# Designing a minibinder for bacterial oligoribonuclease

How can one small protein satisfy both charged and greasy surfaces? The site considered here, on bacterial oligoribonuclease, mixes acidic side chains with lysines, arginine, phenylalanines and leucines. A binder must cover nonpolar groups without leaving buried charges stranded. Nothing here is measured: all structures and effects come from a predictive model.

Target sequence: MRGEILWLDMEMTGLEPDVDRPLEVAAVATDWNFKTVAEFCAGIAQPAEVISPLLDANPFYKKFPKNKRSLLELCALARPLAEVERQLLDFAAAHFDTGQPLLLAGNSVHQDRRFIRQYFPRLERLLHYRMLDVSAWKVVFESKYGLKFAKKETHRAVDDIQESIAELKFYLKQVKTGKPVASPES

Starting binder: MFSDFRLFLRLVFQPGIRSKEEITREVEEFFAEVEEDLSPEEIAELKEMIREFAEEDGIEFEVLKS

Backbone model:
Amino acid sequence: MRGEILWLDMEMTGLEPDVDRPLEVAAVATDWNFKTVAEFCAGIAQPAEVISPLLDANPFYKKFPKNKRSLLELCALARPLAEVERQLLDFAAAHFDTGQPLLLAGNSVHQDRRFIRQYFPRLERLLHYRMLDVSAWKVVFESKYGLKFAKKETHRAVDDIQESIAELKFYLKQVKTGKPVASPES
Amino acid sequence: MFSDFRLFLRLVFQPGIRSKEEITREVEEFFAEVEEDLSPEEIAELKEMIREFAEEDGIEFEVLKS
């Protein structure tokens, strides 16, 4: 089965790609019926000398120094950044027609895209300039209609993506229940 | 804080990296480090998070036995 939508979520040390680093990436390939074709997840190795001071800025790791040490050790066992990118490119080649730009999707996925541009530039070159951002739908449905999706807290990164997919499906279900209003005269 | 706990647990439970015995040790040492600084409500929340990971791997943790 061929993928049509590349869902992606990243865990980062913070929000600024020039300073912060990605620590985990997950991806899900779906079609336009939102059926899962394949899943990918990887922890990402980062240099201890870069990560250690970023962790020190987090009150959690100041309070729990054994946890800081454990996280640094876990990052040392993770895959190198270049290998994770190669595996993401292999995932795309296996499940998408890479002769066409890939549609990136997620929640607030413009933020993930800033990190993709910085740390996964070969993946960035495969992406369509448009994104399927569930957060835009959330803003409309919450603000205009008072409708909220009950997002489950999950433990795996790919399950967070499945919740984003479920959220979009929830909004799309609302659209199908109404009769279209005619467009204004062109 | 709880987003930090979740990231730690995701990395500990990465498939093919650690044996069940290693996962058990890491999670219980982690819990022992953090529990004395948590409220009873926070401890309950952390235990529920650990339980979610444990169910997938079929691991029984001493910290979840009550």
């Amino acid at each position: 089965m061929r993928g049509e939508i590349l869902w992606l979520d990243m865990e980062m040390t913070g929000l600024e790609p020039d300073v912060d680093r990605p620590l985990e990436v997950a991806a899900v390939a779906t079609d336009w019926n939102f059926k899962t074709v394949a899943e990918f997840c990887a922890g990402i190795a980062q240099p201890a000398e870069v990560i250690s001071p970023l962790l020190d800025a987090n009150p959690f790791y100041k309070k729990f120094p054994k946890n800081k040490r454990s996280l640094l050790e876990l990052c040392a066992l993770a895959r190198p950044l270049a290998e994770v990118e190669r595996q993401l490119l292999d995932f795309a080649a296996a499940h998408f027609d890479t002769g066409q730009p890939l549609l990136l999707a997620g929640n607030s996925v413009h933020q993930d895209r800033r990190f993709i541009r910085q740390y996964f530039p070969r993946l960035e070159r495969l992406l369509h300039y448009r994104m399927l951002d569930v957060s835009a739908w959330k803003v409309v449905f919450e603000s205009k209609y008072g409708l909220k999706f009950a997002k489950k807290e999950t433990h795996r990164a790919v399950d967070d993506i499945q919740e984003s997919i479920a959220e979009l499906k929830f909004y799309l279900k609302q659209v199908k229940t109404g009769k279209p209003v005619a467009s204004p005269e062109s | 804080m709880f987003s930090d706990f979740r990231l730690f647990l995701r990395l500990v439970f990465q498939p093919g990296i650690r044996s069940k015995e290693e996962i058990t040790r890491e999670v219980e040492e982690f819990f022992a480090e953090v529990e004395e600084d948590l409220s009873p409500e926070e401890i309950a929340e952390l235990k529920e998070m650990i339980r979610e990971f444990a169910e997938e791997d079929g691991i029984e943790f001493e910290v979840l036995k009550s």

The binder has 66 residues and meets the target through three helices and nearby loops. Each step makes one or more swaps in the template, meaning the best design so far, and is judged against it. Swaps always refer to binder residues.

## Step 1. R6V/R10W

Both arginines sit in binder helix 1. R6 forms a salt bridge with target E153 and a hydrogen bond to the T154 backbone. R10 pairs with target E11, E24 and D160 and bonds to the H155 backbone.

In the prediction, R6V/R10W appears to impair binding, and the template stays. The variant cannot be placed reliably, so its contacts are unknown. Removing positive charge from such an acidic region is a likely cause, though the cost cannot be divided between the swaps.

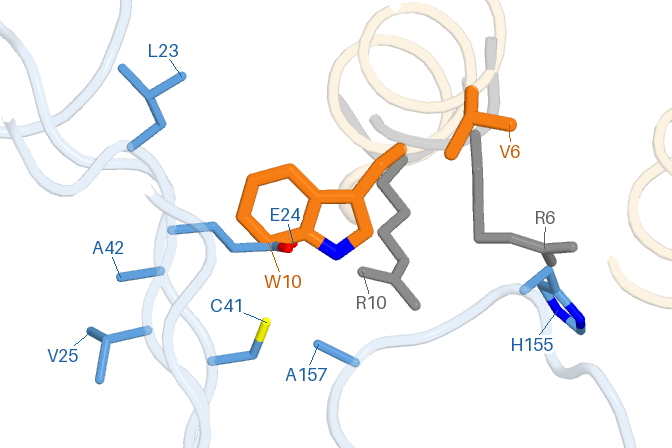
R6V/R10W overlaid on the template's pose near target E24, H155 and A157, with old side chains gray, new ones orange and target residues blue. Dashes in these pictures mark polar contacts in a single prediction; only those that persist from model to model count as bonds in the text.

## Step 2. E33V/E56D

E33, in helix 2, lies against target F64, K66 and N67 and hydrogen-bonds to the latter two. E56, in helix 3, bonds to target H155 and pairs with R156.

Given E33V/E56D, the model would expect essentially unaltered binding, and neither swap is kept. Valine cannot make glutamate's side-chain hydrogen bonds, and aspartate has less reach, but with no dependable pose we cannot tell why the result holds level.

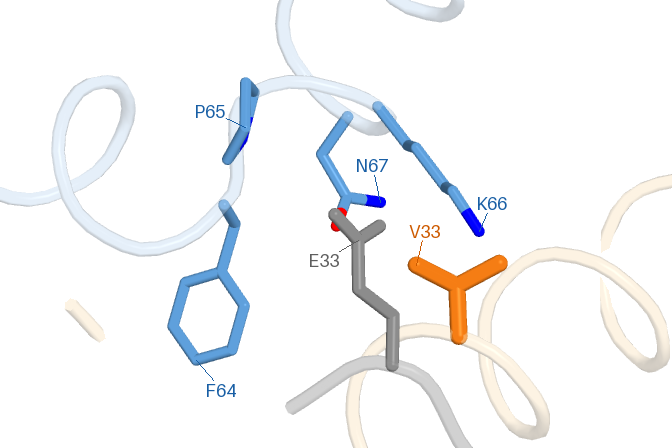
E33V beside target F64, P65, K66 and N67.

## Step 3. D4P

D4, early in helix 1, hydrogen-bonds to target N58 and rests against F60.

All told, the D4P variant is predicted to bind no differently, so D4 stays. Its placement is uncertain. Proline is often tolerated in a helix's first turn, which may apply here.

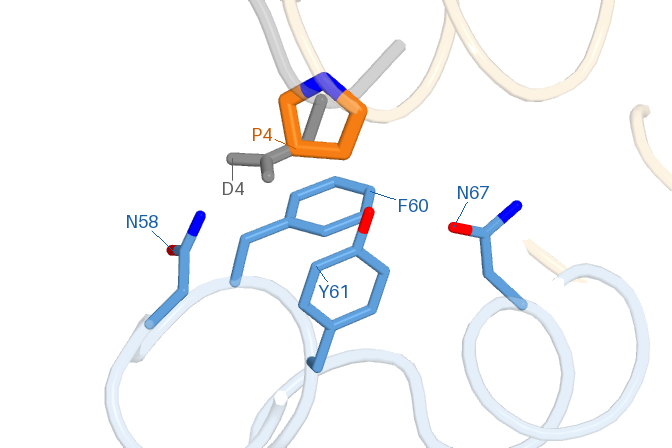
D4P with target N58, F60, Y61 and N67.

## Step 4. D37S

D37, in helix 2, touches target K63 and F64.

D37S appears to have no real effect on computed binding and is set aside. Serine still meets target F64 but no longer K63, suggesting that the lysine contact contributes little.

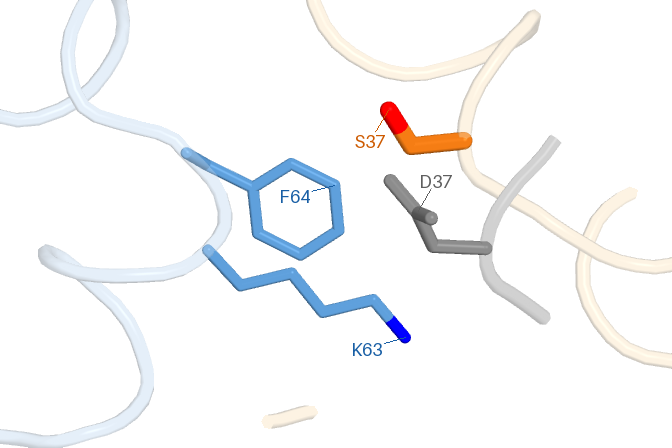
D37S next to target K63 and F64.

## Step 5. V34R/E52L

V34, in helix 2, leans on target F64. E52, in helix 3, only grazes target E153 and H155.

Given V34R/E52L, the model would expect about the same binding, and the template is unchanged. The pose is too doubtful to show how either new side chain is accommodated.

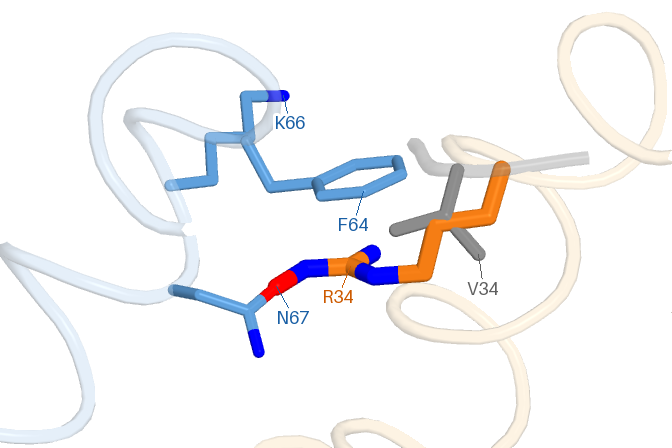
V34R near target F64, K66 and N67.

## Step 6. L11E/E26K

L11, in helix 1, makes a nonpolar contact with target L74. E26, in helix 2, brushes target S70.

All told, the L11E/E26K variant is predicted to bind more weakly and is dropped. No trustworthy pose emerges. Putting a charge against a leucine is plausibly costly, but the charge reversal at binder position 26 could also contribute.

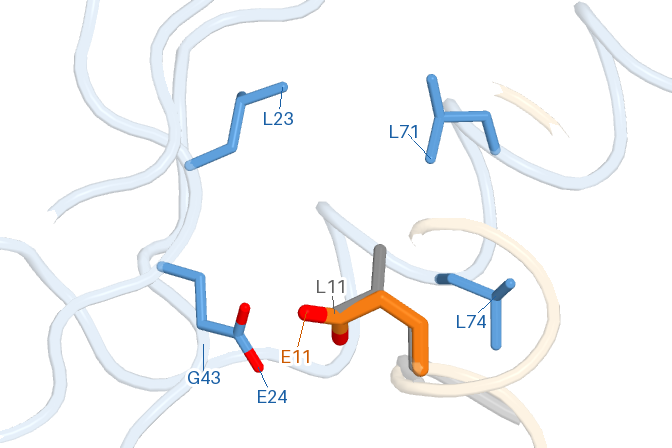
L11E overlaid on the template's pose among target L23, E24, L71 and L74.

## Step 7. F5Y/L7E

In helix 1, F5 contacts target F60, while L7 lies against target E11.

F5Y/L7E appears to leave modelled binding much as it was, and is not retained. We might anticipate repulsion between the new glutamate and target E11, but the unresolved pose cannot tell us whether they meet.

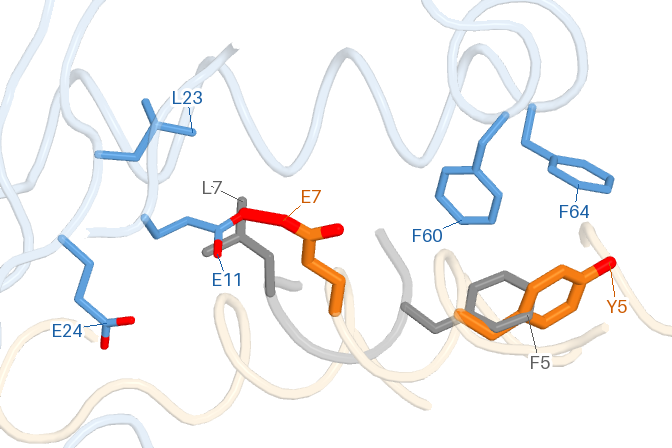
F5Y/L7E with target E11, E24, F60 and F64.

## Step 8. R18W

R18 sits in the loop after helix 1, where it touches target L74.

Given R18W, the model would expect improved binding, and this variant becomes the template. Tryptophan lies against both target E73 and L74. Nearby, binder I17 gains contact with target L77, and binder E26 bonds to S70. Farther away, binder R6 meets target H155 while binder E56 loses its hydrogen bond there.

Because this swap is made alone, it earns the credit. A broad aromatic ring probably covers the leucine-rich surface better than a flexible, charged chain does.

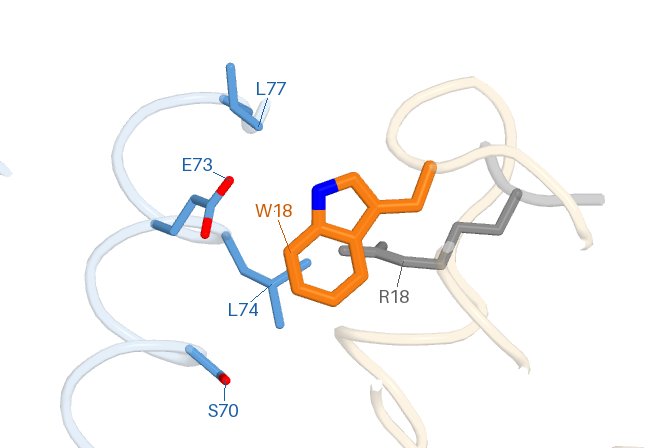
R18W with target S70, E73, L74 and L77.

## Step 9. M1F/E45R

M1, at the binder's N-terminus, touches target F60. E45, in helix 3, sits close to the like charge of target E153.

All told, the M1F/E45R variant is predicted to bind more strongly, and both swaps carry forward. F1 spreads across target P59, F60, K63 and F64, while R45 forms a salt bridge with target E153. Binder E29 loses its pairing with target K66. Wider nonpolar contact and the replacement of repulsion by attraction are both reasonable explanations, and this step cannot separate them.

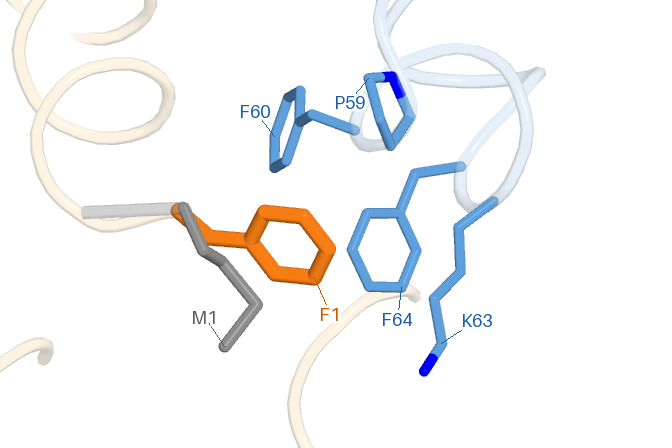
M1F against target P59, F60, K63 and F64.

## Step 10. V12A/F30N

V12, in helix 1, now makes only glancing contact with target L74. F30, in helix 2, rests against the polar target residue N67.

In the prediction, V12A/F30N appears to improve binding greatly, giving a new template. N30 stays against target N67, with a backbone hydrogen bond there and another hydrogen bond to S70. A12 settles against target L74, as does binder L11, and binder D4 reaches target Y61. A few contacts go, including that of binder W18 with target L77.

Both new side chains are smaller, which may let the helices seat more closely, and an amide suits polar neighbors. Neither swap is tested alone.

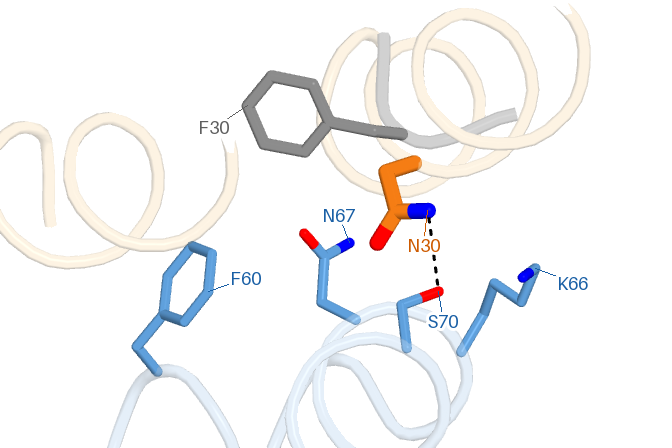
F30N with target F60, K66, N67 and S70.

## Step 11. D37V/F53T

In this template, D37 forms a salt bridge with target K63 and touches F64. F53, in helix 3, covers target H155 and R156.

Given D37V/F53T, the model would expect little change in binding, so the template stands. V37 keeps only the target F64 contact, and T53 scarcely reaches target H155. Neither the salt bridge nor the ring seems essential, consistent at position 37 with the earlier serine.

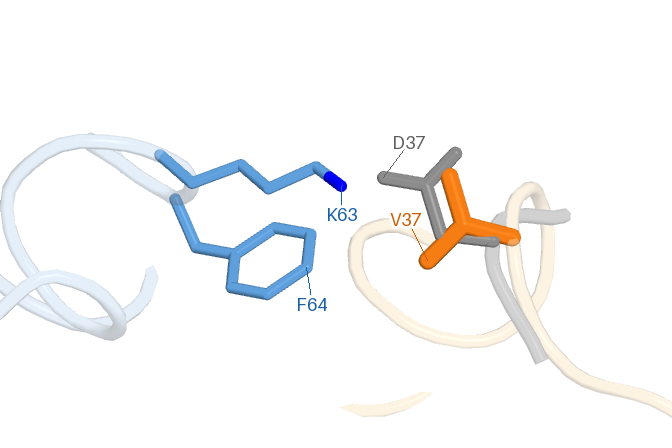
D37V beside target K63 and F64.

## Step 12. R10Y/L11R

R10 still pairs with target E11, E24 and D160, and L11 lies against target L74.

All told, the R10Y/L11R variant is predicted to bind far more weakly and is discarded. Y10 hydrogen-bonds to target T154 and D160, but the salt bridges are gone. R11 bonds to the backbone of target L23 and L74 and touches E24 without forming a salt bridge. Binder A12 loses contact with target L74.

Moving the positive charge along by one residue apparently fails to neutralize the acidic cluster, and it puts a charge on a nonpolar surface. This reading fits steps 1 and 6, although neither position is ever changed alone.

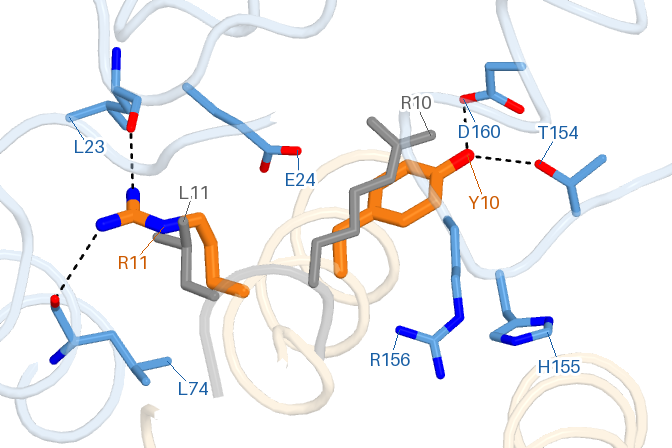
R10Y/L11R among target L23, E24, L74, T154, H155 and D160.

## Step 13. F53I

The ring of F53 lies over target H155 and R156.

F53I appears to make no appreciable difference to computed binding, and F53 remains. Isoleucine keeps the target H155 contact but loses R156. Binder D57 also loses its salt bridge to that arginine, while binder E52 gains a backbone hydrogen bond to it. As with threonine, this edge of the interface seems able to accept a smaller residue.

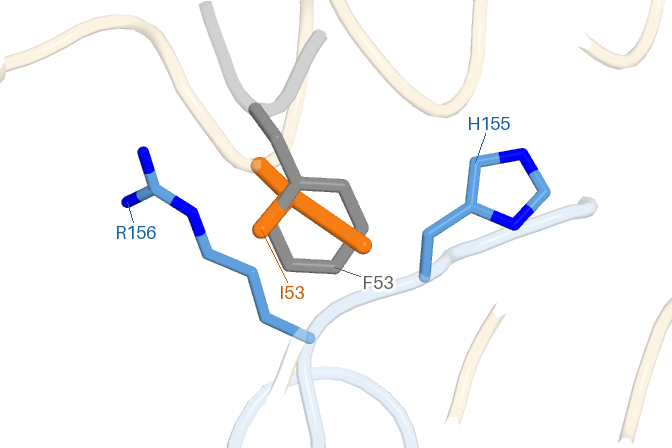
F53I next to target H155 and R156.

## Step 14. I17V/N30R

I17, in the loop after helix 1, touches target L77. N30 hydrogen-bonds at target N67 and S70.

Given I17V/N30R, the model would expect diminished binding, and the swaps are not kept. V17 still reaches target L77, and R30 preserves the hydrogen bonding. However, R30 also presses against target K66, which loses its salt bridges to binder E26 and E29. A long cation may disrupt that network, although the shorter V17 could share responsibility.

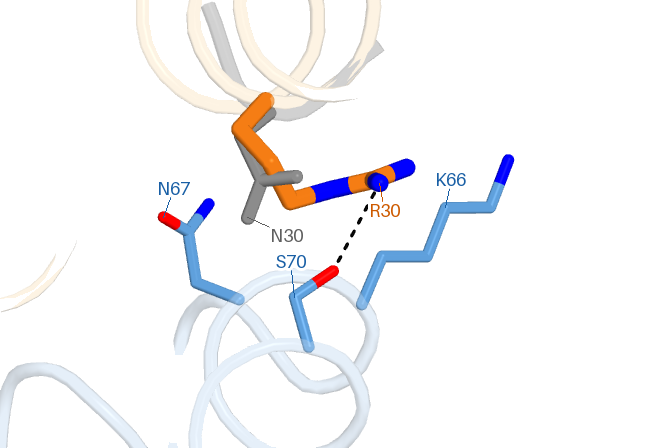
N30R with target K66, N67 and S70.

## Step 15. F1V/F5V

F1 contacts target F60 and F64, whereas F5, in helix 1, now only skims target F60 and N67.

All told, the F1V/F5V variant is predicted to bind about as strongly as the template, which is retained. Both valines touch target F60, and position 1 loses the F64 contact. Aromatic rings therefore seem optional here. That hints that E45R matters in step 9, but does not prove it.

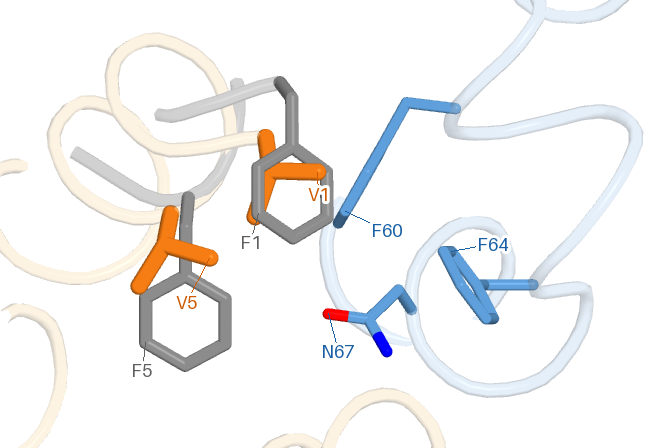
F1V/F5V near target F60, F64 and N67.

## The resulting design

The best design is the template from step 10, carrying M1F/V12A/R18W/F30N/E45R. Its interface is modelled with confidence, and its predicted binding is far better than that of the starting binder.

Final binder: FFSDFRLFLRLAFQPGIWSKEEITREVEENFAEVEEDLSPEEIARLKEMIREFAEEDGIEFEVLKS

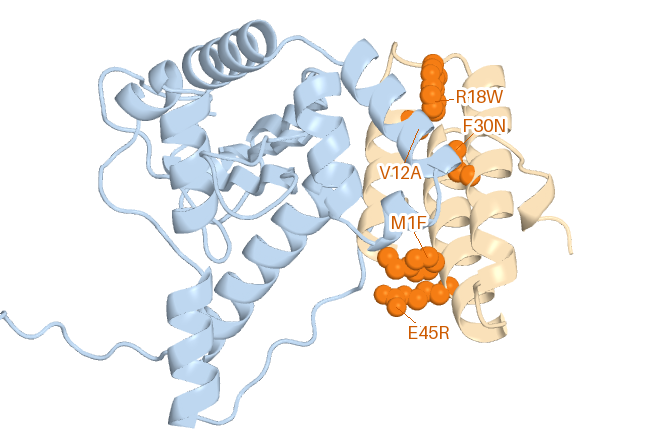
The final complex, with the target pale blue, the binder pale orange and the side chains that differ from the start shown as orange spheres.

## What this target asks of a binder

At the acidic regions, the predictions favor positive charge: binder R10 for target E11, E24 and D160, and binder R6 and R45 for target E153. Around target L74 and L77 they favor nonpolar cover, supplied by binder F8, L11, a small A12, I17 and W18. The tryptophan is the only gain traced to a single swap, so the other preferences are inferences from paired swaps and modelled contacts.

Target N67 and S70 seem to suit a compact, neutral, polar residue such as binder N30, with binder E26 and E29 free to pair with target K66. Binder positions 1 and 5 accept smaller nonpolar side chains beside target F60, and positions 37 and 53 are also forgiving.

The predictions argue against aromatic replacements for binder R10, either charge at position 11, and a bulky cation at position 30 beside target K66.